# A minibinder against a TonB family protein from Altererythrobacter

The surface that the binder covered on this TonB family protein from Altererythrobacter consisted of an alanine-rich helix, the strands beside it and short stretches of loop. All structures and effects on binding described here came from computational prediction, not from experiment.

Target sequence: MKTFMNTTIAVALSFAAASPAFAGEQEIVVQSQAAMQEWQQDVGNALDRRLVNAARQTRTATVSGIVQLRFTLDGAGMPHNIEVVNSSGDGRTDFVAKRAVRGLTQLADAPVADAESQTFQANIIFADNADTHKKLAKALTASEQARFARADSESSVISFGL

Starting binder, 88 residues: SEEELSKMDVKDAFEQLQLFTARIAEMAEDGSAEALNSVTDSDVASGLMAIRILREKGMNEDHKELAKQFFAALDEYFKQKMKLAAQQ

The binder approached with its fourth and fifth helices. Its Phe71, Phe78, Met82 and Ala85 lay along the target helix from Arg150 back to Lys135, while its Asp41 and Arg55 supplied polar contacts. Each trial mutated the baseline, the best design up to that point, and was compared with it.

## The flanks of the interface

Trial 1 combined p.Asp41Leu and p.Leu74Glu, and the variant was predicted to bind far less avidly than the baseline. Binder Asp41, in helix 4, had formed a salt bridge with target Lys138, and binder Leu74, in helix 5, had grazed target Ala146. The variant could not be placed reliably on the target. Losing a charge pair or putting a carboxylate beside a nonpolar surface could each have been costly. Neither mutation was kept.

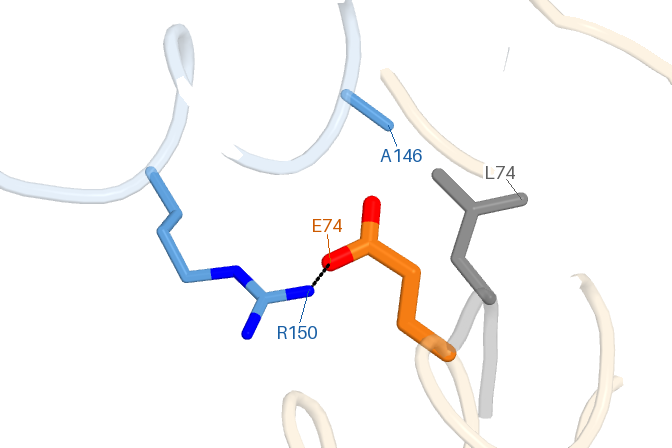
The p.Leu74Glu mutation near target Ala146 and Arg150, with the old side chain gray, the new one orange and target residues blue. In every panel, a dashed line is a polar contact in that particular model; the description keeps to bonds found in a majority of the models.

With p.Leu74Met and p.Gln88Asn in trial 2, the predicted affinity fell. Methionine lost the light contact that leucine had made with target Ala146. At the binder's C-terminus, Gln88 had brushed target Thr132 and Lys135, whereas the shorter asparagine hydrogen-bonded to Thr132. The pair was discarded without showing which mutation was responsible.

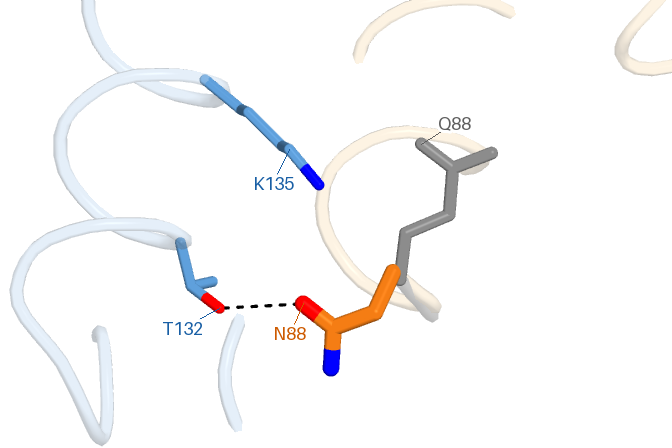
The p.Gln88Asn mutation beside target Thr132 and Lys135.

## The cleft between target helix and strands

Trial 3 concerned p.Met82Phe, in helix 5, which helped predicted binding. Methionine had rested against Ile66 on a target strand and Ala139 and Leu140 on the target helix. Phenylalanine kept these partners and also reached Asn86 and Ser143, suggesting that a broad, rigid ring filled the cleft more completely. Elsewhere, binder Leu48 settled against target Ala146 and Ala149, and binder Asp75 formed a salt bridge with target Arg150. This variant became the baseline.

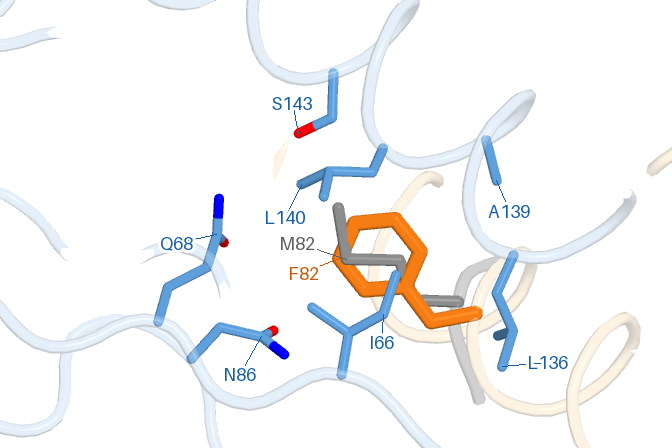
The p.Met82Phe mutation among target Ile66, Asn86, Ala139, Leu140 and Ser143.

In trial 4, with p.Leu48Asn and p.Phe82Leu, modelled recognition of the target was much poorer. The polar Asn48, in helix 4, only skimmed the target alanines that leucine had covered, and Leu82 fell short of target Asn86 and Ser143. Binder Phe78 gained a contact with target Ala146, but binder Arg55, Ala85 and Ala86 lost theirs with target Ala149, Lys135 and Ser64, respectively. Poorer nonpolar packing at either mutated site was a plausible cause, and the baseline stood.

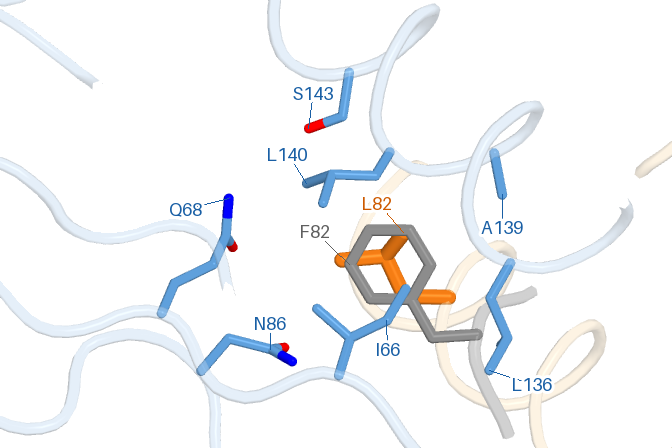
The p.Phe82Leu mutation with target Ile66, Asn86, Ala139, Leu140 and Ser143.

## The binder's C-terminus

When introduced alone in trial 5, p.Gln88Asn had essentially no effect on predicted binding and was not adopted. Glutamine had lain against target Lys135, and asparagine traded this for a hydrogen bond to target Thr132, apparently an even exchange. This pointed to p.Leu74Met as the likelier liability in trial 2, although the baseline had since changed.

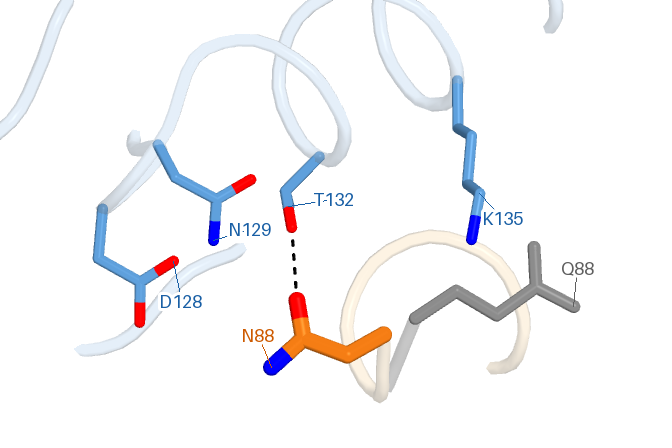
The p.Gln88Asn mutation near target Asp128, Asn129, Thr132 and Lys135.

## The cleft and the end of the target helix

Trial 6 paired p.Arg55Lys with p.Phe82Tyr, and computed binding was diminished. Binder Arg55, in helix 4, had hydrogen-bonded to the backbone of target Ala149 and Arg150. Lysine, lacking the forked guanidinium group, held only Arg150. Tyrosine kept most of the ring's contacts and hydrogen-bonded to target Ser143, though its hydroxyl may have paid a price for leaving water. The two effects could not be separated, and both mutations were dropped.

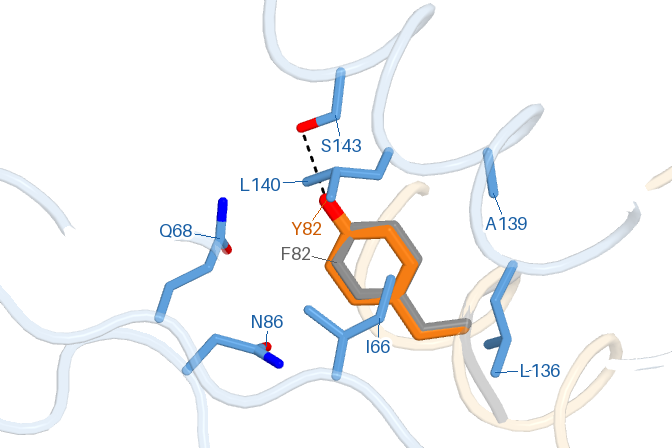
The p.Phe82Tyr mutation among target Ile66, Asn86, Ala139, Leu140 and Ser143.

The variant of trial 7, carrying p.Ile51Val and p.Arg52Gln in helix 4, was predicted to bind more avidly than the baseline. Neither isoleucine nor valine at position 51 made lasting contact with the target. Nor had Arg52, but glutamine lightly touched target Arg150 and Ala151. Binder Arg55 exchanged its hydrogen bond to target Ala149 for a salt bridge with Asp152, while binder Leu48 reached target Arg150 and binder Phe78 reached target Ala146. Removing a positive charge near Arg150, or trimming bulk at position 51, may have let the helices seat better. Neither mutation was tested alone, and both entered the new baseline.

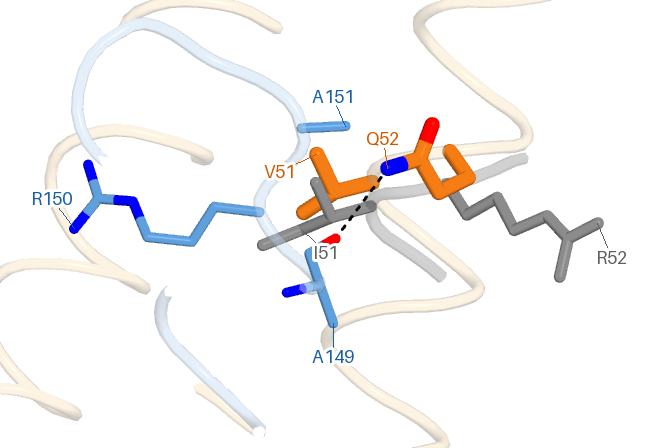
The p.Arg52Gln and p.Ile51Val mutations near target Ala149, Arg150 and Ala151.

With p.Phe82Leu alone in trial 8, the predicted affinity fell sharply. Leucine retained target Ile66 and Ala139 but lost Asn86, Leu140 and Ser143. Binder Leu48 also came away from target Ala146 and Arg150, and the bridge from binder Arg55 to target Asp152 broke. Gains elsewhere, including a salt bridge from binder Asp41 to target Lys138, did not compensate. Hydrophobicity alone was evidently insufficient: branched leucine seemed to lack the reach of methionine and the breadth of phenylalanine. Phe82 stayed.

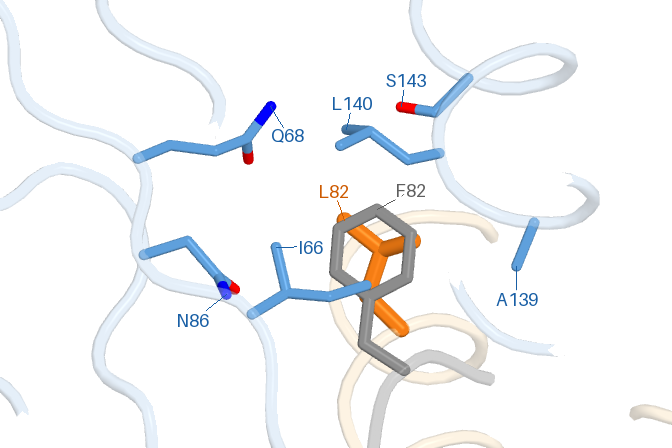
The p.Phe82Leu mutation with target Ile66, Gln68, Asn86, Ala139, Leu140 and Ser143.

Trial 9 brought together p.Phe71Leu and p.Phe82Gln, which greatly hurt predicted binding. Binder Phe71 had lain against target Arg150, a residue well suited to an aromatic partner, and Phe82 had filled the cleft. With both rings gone, no trustworthy arrangement of the complex emerged. An amide was probably a poor match for the largely nonpolar cleft, but its share of the loss was unknown. The variant was set aside.

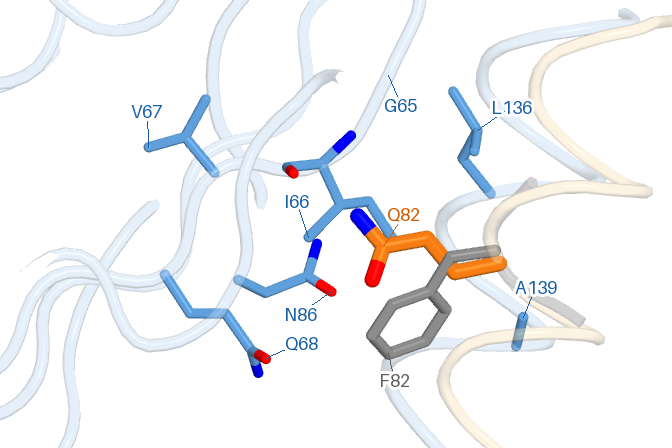
The p.Phe82Gln mutation, laid onto the earlier design's pose, near target Ile66, Asn86, Leu136 and Ala139.

## The binder's second helix

In the p.Met27Ala variant of trial 10, predicted recognition of the target was intact. Neither residue made a persistent contact with the target, which probably explained why shortening the side chain mattered so little. The baseline kept methionine.

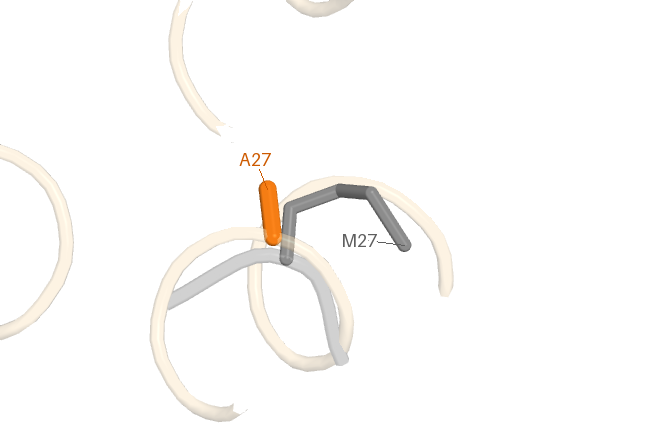
The p.Met27Ala mutation, with no target residue close enough to be drawn.

Introduced in trial 11, p.Gln18Lys had no appreciable effect on modelled binding. Neither glutamine nor lysine engaged the target, so the added charge presumably had nothing there to attract or repel. It was not carried forward.

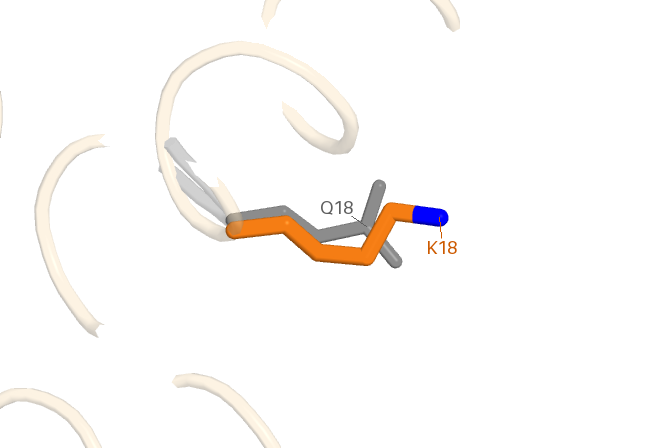
The p.Gln18Lys mutation, with no target residue close enough to be drawn.

## Along the target helix

Trial 12 joined p.Phe82His and p.Ala85Val, and computed binding was greatly diminished. Binder Phe82 had spanned the cleft, and Ala85, a turn further along helix 5, had sat against target Lys135 and Leu136. The variant's position on the target was too uncertain to assign contacts. Histidine's smaller, polar ring may have suited the cleft poorly, or valine may have crowded a close approach. Neither was retained.

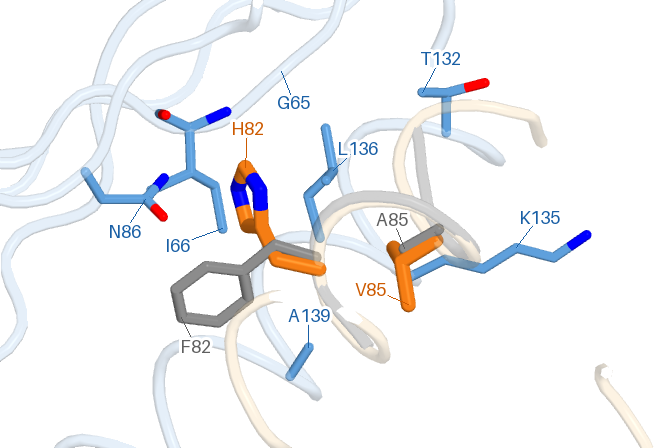
The p.Phe82His and p.Ala85Val mutations, laid onto the earlier design's pose, near target Ile66, Asn86, Lys135, Leu136 and Ala139.

The p.Arg55Asn and p.Gln88Glu variant of trial 13 was expected to bind less avidly than the baseline. Glu88 preserved glutamine's backbone hydrogen bond to target Thr132 and its contact with Lys135, adding a salt bridge to that lysine. Asn55, however, lost arginine's bonds to target Arg150 and Asp152 and merely brushed Ala151. Binder Leu48 and Phe78 also slipped off target Arg150 and Ala146, respectively. The losses around position 55 probably outweighed the new charge pair, and the baseline was unchanged.

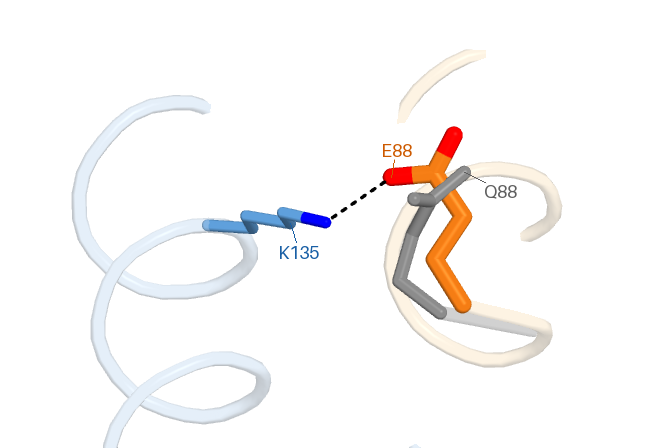
The p.Gln88Glu mutation beside target Lys135.

With p.Val44Arg in trial 14, the predicted affinity fell. Valine, in helix 4, had grazed target Ala146, whereas arginine grazed Ala142. Binder Arg55 and Phe71 gained hydrogen bonds involving the backbone at target Ala149 and Arg150, respectively, but binder Leu48 lost its hold on target Ala146 and Arg150, and Arg55 its bridge to Asp152. A long, charged side chain facing alanines may have displaced the helix. Valine was retained.

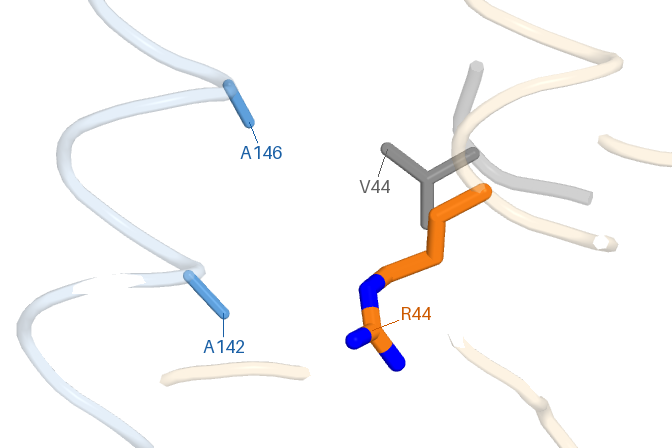
The p.Val44Arg mutation near target Ala142 and Ala146.

Trial 15 examined p.Lys81Met, in helix 5, which left predicted binding about the same. Both side chains made only glancing contact with target Ala139, so removing the charge apparently bought no useful packing. The mutation was not adopted.

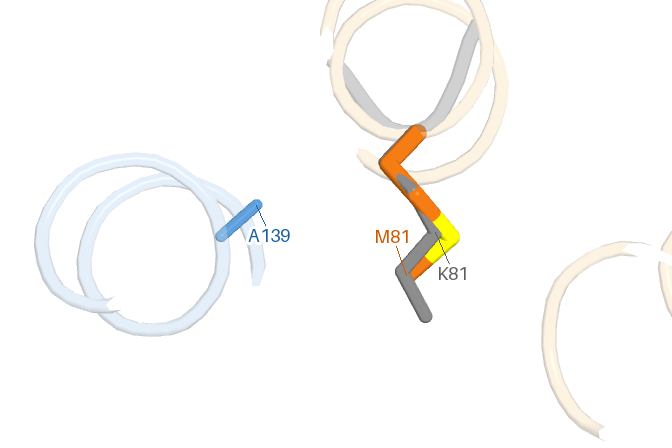
The p.Lys81Met mutation beside target Ala139.

## The complex as a whole

The best design overall was that of trial 7, carrying p.Ile51Val, p.Arg52Gln and p.Met82Phe. Its interface was modelled with confidence, and it was predicted to bind far better than the starting binder.

Final sequence: SEEELSKMDVKDAFEQLQLFTARIAEMAEDGSAEALNSVTDSDVASGLMAVQILREKGMNEDHKELAKQFFAALDEYFKQKFKLAAQQ

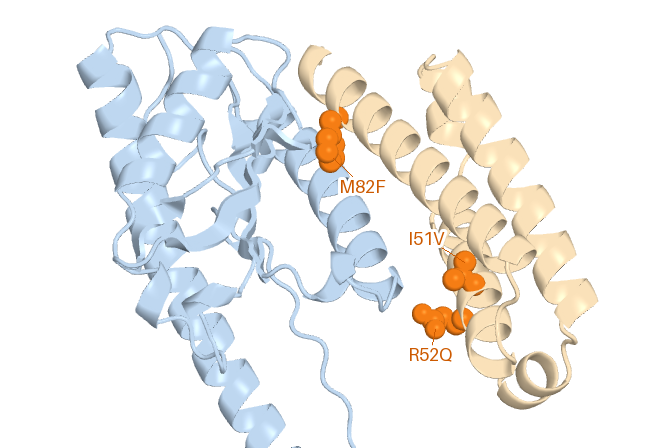
The whole final complex, with the target pale blue, the binder pale orange and side chains that differ from the start shown as orange spheres.

The predictions favored, above all, phenylalanine at binder position 82, spanning target Ile66, Asn86, Ala139, Leu140 and Ser143. Methionine served less well and leucine poorly, while tyrosine, glutamine and histidine appeared only in weaker double mutants. Along the target helix, the favored design offered mostly nonpolar side chains: Leu48 and Phe78 over the alanine-rich face, Phe71 against target Arg150, and a small Ala85 against target Lys135 and Leu136.

At the end of that helix, the predictions favored a long, positive Arg55 that reached both the backbone of target Arg150 and the carboxylate of Asp152, with Val51 and Gln52 as a pair nearby. Binder positions 18, 27, 81 and 88 tolerated the single mutations tried. The changes to avoid were leucine in the cleft and arginine at position 44 and, on less direct evidence, replacing Leu74, shortening Arg55 or putting a polar residue at position 48.